# A nanobody against ThiamineS protein

A strand phenylalanine marks this site on the ThiamineS protein from Desulfovibrionaceae: all three CDR loops of the starting nanobody reach it. The structures discussed here are predictions, and every change in binding is a model's assessment of them, with nothing measured.

Target sequence: MKITLLCYATFAVKSPENSEAYPISEGETVTDVLERVGIPIDEVKIVFINGKSSKFDAVLQDGDRVGVFPAVGGG

Starting nanobody: ELQLVESGGGLVQAGGSLTVSCAASGDTSGILLMGWSRQAPGKERELVAEIFIDGSTDYADTVKGRFTISRDNAKNTLYLQMNSLKPEDTAMYYCAADRDTDRRSREHWGQGTQVTVSG

Predicted structure:
């Protein structure tokens, strides 16, 4: 199974090389992927799955487009 | 193609208010957020405010309580209401958008509108 992972703004440096076809296992959540790529959950403002805001515990499906945006901040 | 055009900049006295606008035209499908950034002379561009498609907002600490971002979805127009302006707010203000089909963050920028706060 694979997803498209879009790491926006300051998260762009965390984007894996295979982000357009990022491998996932059945039952994996947004949290699992973010931890694997090294994005701290407490720095995330919002997650989109297929253009809709979603929870961190959402289970991912094959072909999902997952976008992750950081909170606006000073650091 | 998505086009962003800012307007409403100008000269304002310290303590005053100003609203800047950004009109989005062309291919506006798939927009996940729109936002304002600013760049003062000799400084790097900094993020000021964002509004996401679900209506949620986020602000830089330096403008919280003074600036309000809003969007009129029917007109595809982004607004930044700026109150209690300070000389430190003097900058070129840029509109930006991110779409779910973009390959990179913040690929779509306007030309900017100048805000000058005297006082």
């Amino acid at each position: 199974m694979k997803i498209t992972l879009l790491c926006y703004a300051t998260f762009a440096v965390k984007s894996p090389e295979n982000s357009e076809a990022y491998p996932i296992s059945e039952g994996e959540t947004v949290t699992d992927v973010l931890e694997r790529v090294g994005i701290p959950i407490d720095e995330v403002k919002i997650v989109f799955i297929n253009g809709k805001s979603s929870k961190f515990d959402a289970v991912l499906q094959d072909g999902d487009r997952v976008g992750v945006f950081p909170a606006v901040g000073g650091g | 193609e998505l086009q962003l055009v800012e307007s409403g900049g100008g000269l304002v006295q310290a303590g005053g208010s100003l609203t800047v606008s950004c009109a989005a035209s062309g291919d506006t499908s798939g927009i996940l957020l729109m936002g304002w950034s600013r760049q003062a002379p000799g400084k790097e561009r900094e993020l000021v405010a964002e509004i996401f498609i679900d209506g949620s907002t986020d602000y830089a600490d330096t403008v919280k309580g003074r600036f309000t971002i809003s969007r009129d979805n029917a007109k595809n127009t982004l607004y930044l209401q700026m109150n209690s302006l300070k000389p430190e707010d003097t900058a070129m203000y840029y509109c930006a958008a991110d779409r779910d089909t973009d390959r990179r963050s913040r690929e779509h920028w306007g030309q900017g509108t100048q805000v000058t706060v005297s006082g």

Residues are numbered sequentially along each chain, without an antibody numbering scheme. That phenylalanine is the target's Phe69, which forms an aromatic surface with Tyr8 and Phe48. The site also offers nonpolar Val72 and charged Glu20, Lys45 and Arg65. Every change is made in the binder, on the best design so far, called the current lead.

## Phenylalanine 52 to leucine

Changing phenylalanine 52 to leucine gives a poorer predicted binder. In the starting design, this CDR2 ring rests against the target's Lys45, Ile46, Phe48 and Phe69. Leucine may be too small to cover that surface, but the variant cannot be placed reliably, so its contacts are unknown. Phe52 stays.

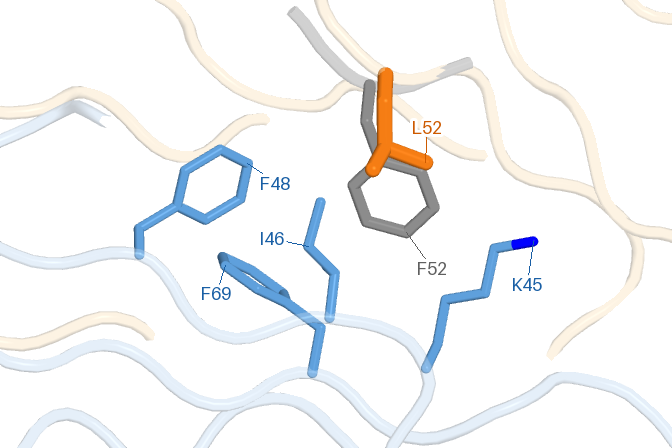
Phenylalanine 52 (gray) to leucine (orange), with target residues Lys45, Ile46, Phe48 and Phe69 in blue. Each close-up shows one of several predicted models, with close polar atoms joined by dashes; the discussion ignores those that don't recur across predictions.

## Isoleucine 53 to lysine

Predicted affinity is higher after changing isoleucine 53 to lysine. Both side chains lie against the target's Phe48, and lysine adds a hydrogen bond to the backbone of target Gly51. Its hydrocarbon stem probably preserves the packing while its amine reaches a polar partner. This variant becomes the current lead.

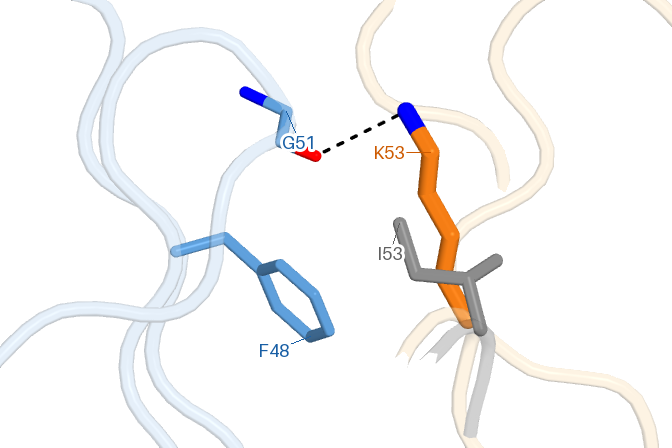
Isoleucine 53 to lysine, with target Phe48 and Gly51.

## Leucine 33 to alanine

The calculation favors changing leucine 33 to alanine in CDR1. Alanine still meets the target's Phe69, while the binder's Glu50 loses its packing against target Val72. These contacts do not explain the gain. Ala33 is carried forward with Lys53.

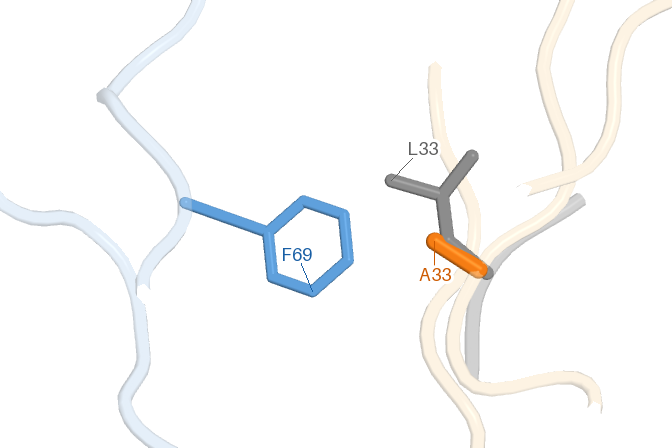
Leucine 33 to alanine, with target Phe69.

## Serine 105 to glycine

Changing serine 105 to glycine leaves predicted affinity about the same. In the current lead, this CDR3 serine only grazes the target's Cys7, Tyr8 and Ala12, and glycine keeps a faint contact with Tyr8. The side chain seems to contribute little, and the lead is unchanged.

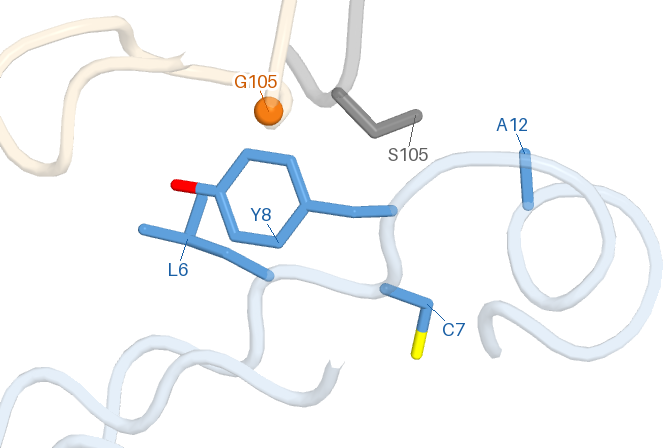
Serine 105 to glycine, with target Leu6, Cys7, Tyr8 and Ala12.

## Leucine 32 to alanine and tyrosine 59 to arginine

Together, leucine 32 to alanine and tyrosine 59 to arginine make a far poorer predicted binder. Leu32 spans the target's Tyr8, Phe48, Gly51 and Phe69, whereas alanine reaches only the phenylalanines. Position 59 merely brushes target Val72 either way. Lost packing at 32 is a plausible cause, though the variant cannot separate the changes. Neither is kept.

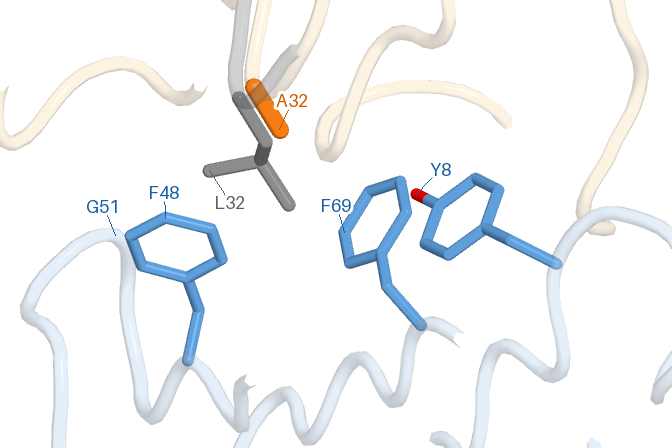
Leucine 32 to alanine, with target Tyr8, Phe48, Gly51 and Phe69.

## Glutamate 50 to valine

Glutamate 50 to valine is strongly disfavored by the calculation. The glutamate makes only glancing contact with the target's Phe69, Pro70 and Val72, and the variant yields no trustworthy arrangement of the complex. Such light contacts do not account for so large a loss. Glu50 remains.

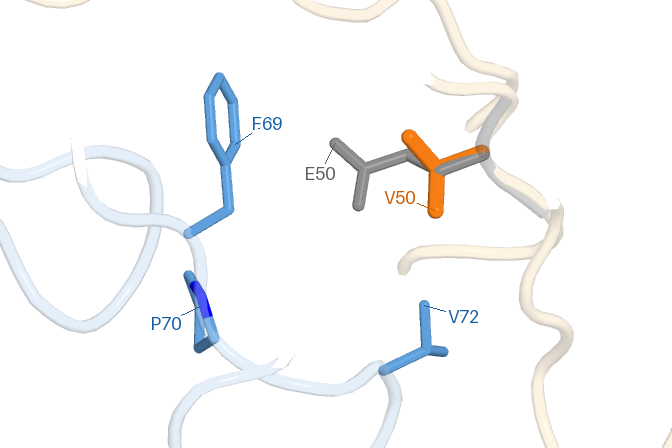
Glutamate 50 to valine, overlaid on the earlier design's pose, with target Phe69, Pro70 and Val72.

## Aspartate 98 to leucine and serine 105 to tyrosine

The variant combining aspartate 98 to leucine with serine 105 to tyrosine is far inferior by the score. Leu98 keeps aspartate's contacts with the target's Tyr8 and Phe69 and adds Leu6. Where serine hardly engaged, Tyr105 presses against target Leu6, Arg65, Val66 and Gly67 and hydrogen-bonds to the backbone of Asn50 and Gly51.

The binder also shifts. Its Asp100 gains a salt bridge with target Arg65, and its Glu107 meets target Tyr8. However, its Leu32 leaves target Tyr8 and Phe69, and its Arg99 loses a backbone hydrogen bond to Tyr8. The new contacts apparently fail to repay those displaced, and both changes are dropped.

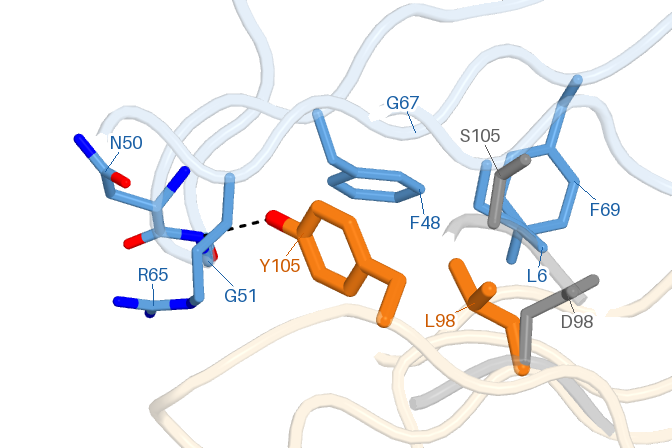
Serine 105 to tyrosine and aspartate 98 to leucine, with the old binder overlaid on the new pose and target Leu6, Phe48, Asn50, Gly51, Arg65, Gly67 and Phe69.

## Aspartate 54 to methionine and aspartate 100 to alanine

Predicted affinity is much lower on changing aspartate 54 to methionine and aspartate 100 to alanine. In the current lead, Asp54 sits against the target's Ser53, and Asp100 makes a backbone hydrogen bond to target Arg65. The variant's placement is too uncertain to interpret, and neither change can be blamed alone. Both aspartates stay.

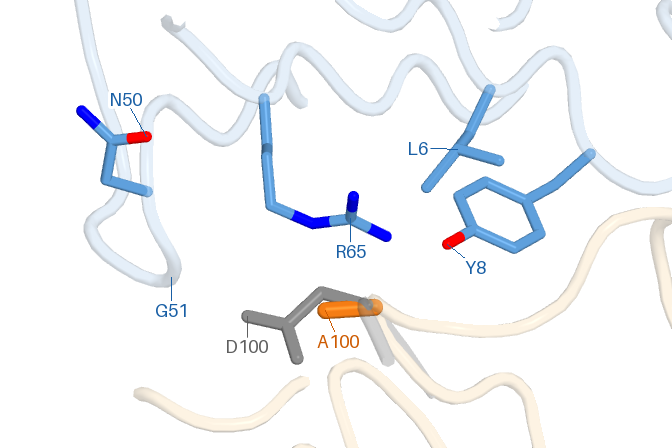
Aspartate 100 to alanine, overlaid on the earlier design's pose, with target Leu6, Tyr8, Asn50, Gly51 and Arg65.

## Aspartate 98 to tyrosine and threonine 101 to alanine

Pairing aspartate 98 to tyrosine with threonine 101 to alanine gives a better predicted binder. Tyr98 contacts the target's Tyr8 and Phe69 as aspartate did, but a ring may suit these aromatic partners better than a charge. Ala101 forms a backbone hydrogen bond to target Arg65, which threonine only skimmed.

Nearby, the binder's Asp100 trades its backbone hydrogen bond to Arg65 for packing and a salt bridge, and its Glu50 settles against target Val72 again. The credit belongs to the pair, and both changes enter the current lead.

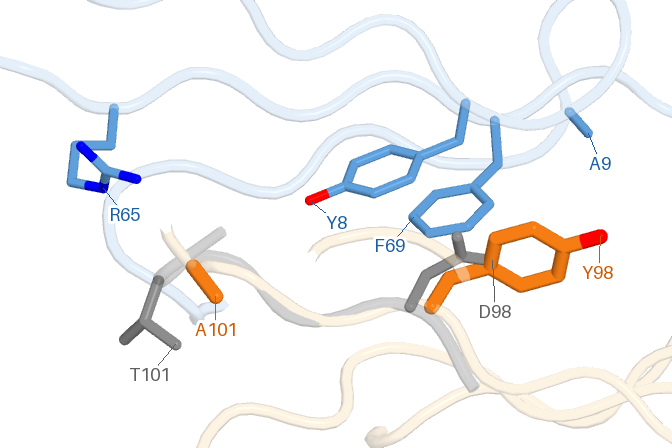
Aspartate 98 to tyrosine and threonine 101 to alanine, with target Tyr8, Ala9, Arg65 and Phe69.

## Aspartate 100 to valine

Changing aspartate 100 to valine sharply lowers predicted affinity. Valine still lies against the target's Arg65 but cannot form aspartate's salt bridge with it. Because this change comes alone, it suggests that the charge pairing matters. Asp100 is retained.

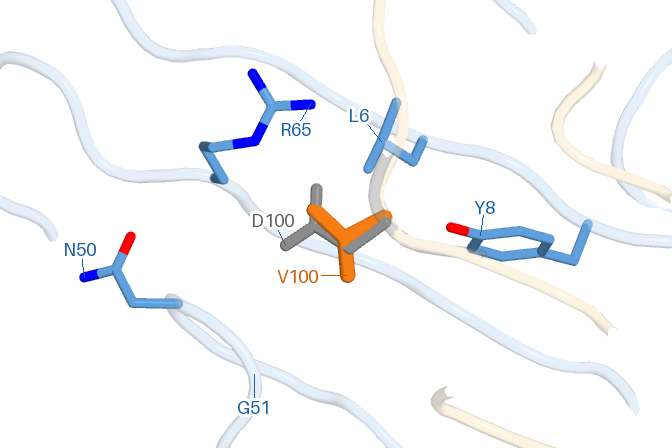
Aspartate 100 to valine, with target Leu6, Tyr8, Asn50, Gly51 and Arg65.

## Serine 56 to aspartate and aspartate 100 to isoleucine

The calculation strongly disfavors serine 56 to aspartate combined with aspartate 100 to isoleucine. Position 56 goes from grazing the target's Ile46 to a salt bridge with its Lys45. Ile100 keeps the packing against target Arg65 and makes a backbone hydrogen bond to it, but that salt bridge is gone.

The binder's Asp61, Asp102 and Arg104 gain contacts, while its Asp54 leaves target Ser53 and its Arg106 leaves target Leu6 and Glu20. As with valine, the missing charge at 100 is a likely contributor, though it is not isolated here. Neither change is kept.

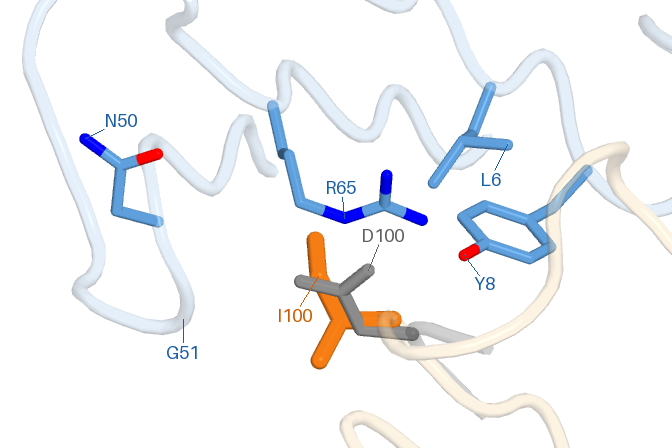
Aspartate 100 to isoleucine, with target Leu6, Tyr8, Asn50, Gly51 and Arg65.

## Leucine 32 to methionine

Leucine 32 to methionine is about level with the current lead by the score. Methionine retains the target's Phe48, Gly51 and Phe69 but gives up Tyr8, which the binder's Arg106 now contacts. Arg106 also moves away from the like charge of target Arg65, while binder Asp100 loses its packing there. These effects may cancel, and Leu32 stays.

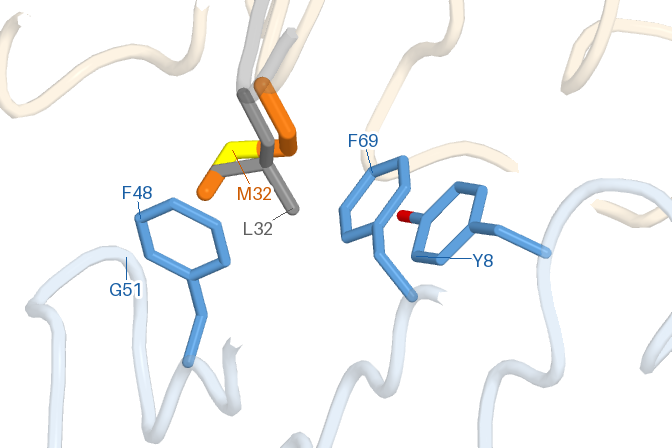
Leucine 32 to methionine, with target Tyr8, Phe48, Gly51 and Phe69.

## Tyrosine 59 to lysine

Predicted affinity hardly moves on changing tyrosine 59 to lysine. Tyrosine only skims the target's Val72 and Gly73, and lysine skims Val72, so there seems little to gain or lose. The current lead stands.

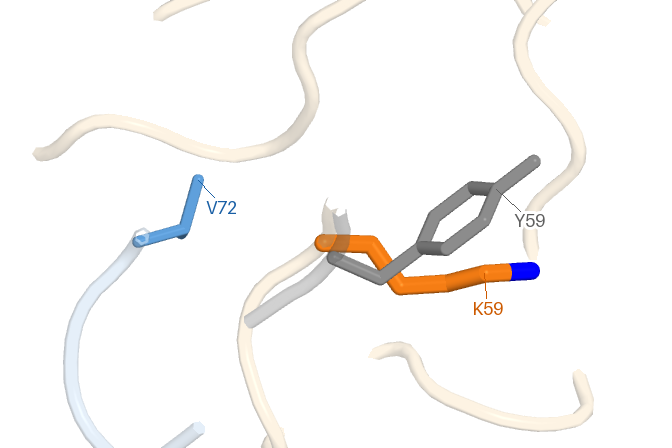
Tyrosine 59 to lysine, with target Val72.

## Tyrosine 98 to histidine

Tyrosine 98 to histidine produces a much poorer predicted binder. Histidine still meets the target's Tyr8 and Phe69, but the binder's Glu50, Asp100 and Arg106 lose their packing against target Val72, Arg65 and Leu6, respectively. The smaller, more polar ring may support the surrounding interface less well. Tyr98 remains.

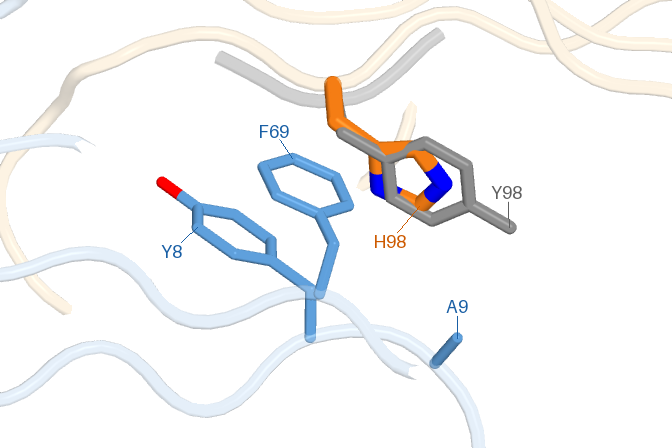
Tyrosine 98 to histidine, with target Tyr8, Ala9 and Phe69.

## Phenylalanine 52 to leucine in a new background

Repeated on the current lead, phenylalanine 52 to leucine is far inferior by the score. Leucine keeps the target's Lys45 and Ile46 but loses Phe48 and Phe69. Taken with the earlier result, this suggests that the larger ring is needed to reach the aromatic surface. Phe52 is kept.

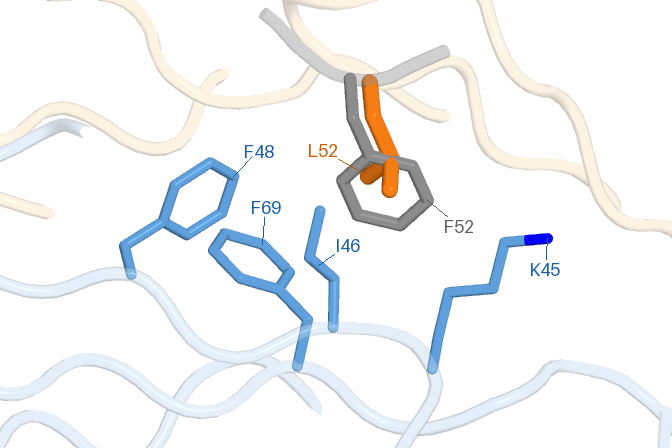
Phenylalanine 52 to leucine, with target Lys45, Ile46, Phe48 and Phe69.

## Tyrosine 59 to isoleucine

The calculation is essentially indifferent to changing tyrosine 59 to isoleucine. Of tyrosine's faint contacts with the target's Val72 and Gly73, only the former persists. The binder's Glu50 also loses its packing against Val72, at no evident cost. The change is not adopted.

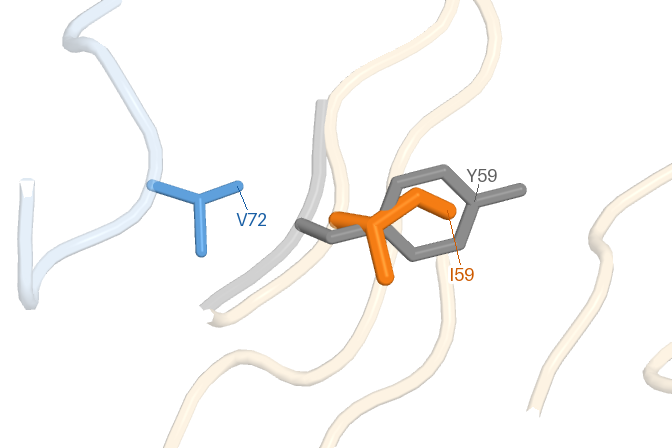
Tyrosine 59 to isoleucine, with target Val72.

## The resulting design

The best design carries leucine 33 to alanine, isoleucine 53 to lysine, aspartate 98 to tyrosine and threonine 101 to alanine. It is a far better predicted binder than the starting nanobody, and its interface is modelled with confidence.

Final sequence: ELQLVESGGGLVQAGGSLTVSCAASGDTSGILAMGWSRQAPGKERELVAEIFKDGSTDYADTVKGRFTISRDNAKNTLYLQMNSLKPEDTAMYYCAAYRDADRRSREHWGQGTQVTVSG

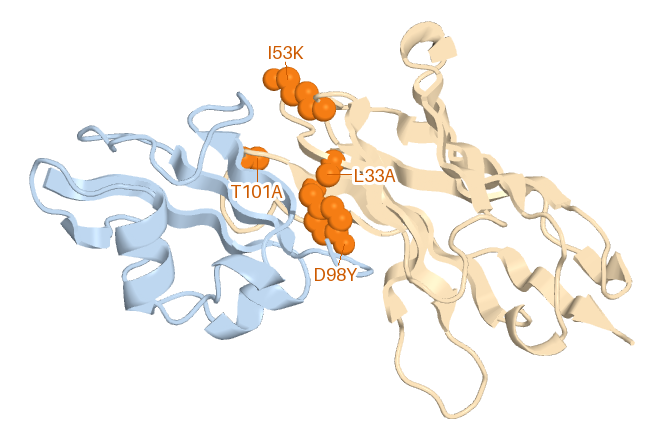
The final complex, with the target pale blue, the binder pale orange and side chains that differ from the start as orange spheres.

## What this target wants from a binder

The predictions favor covering the target's Tyr8, Phe48 and Phe69 with sizeable, mostly nonpolar side chains: phenylalanine at binder position 52, tyrosine at 98, and leucine or methionine at 32. Bulk is not preferred everywhere, since alanine outperforms leucine at 33.

Around that core, they favor specific polar partners. The binder's Lys53 reaches the backbone of target Gly51, and its Asp100 pairs with target Arg65, alongside a backbone hydrogen bond from Ala101. Binder Arg103 and Arg106 pair with target Glu20, although no variant tests them directly.

Binder position 59 tolerates lysine or isoleucine, and 105 tolerates glycine. The calculations argue against leucine at 52, histidine at 98, valine at 50 and nonpolar replacements for Asp100. They also caution against adding contacts at the price of shifting the binder's hold on the aromatic core.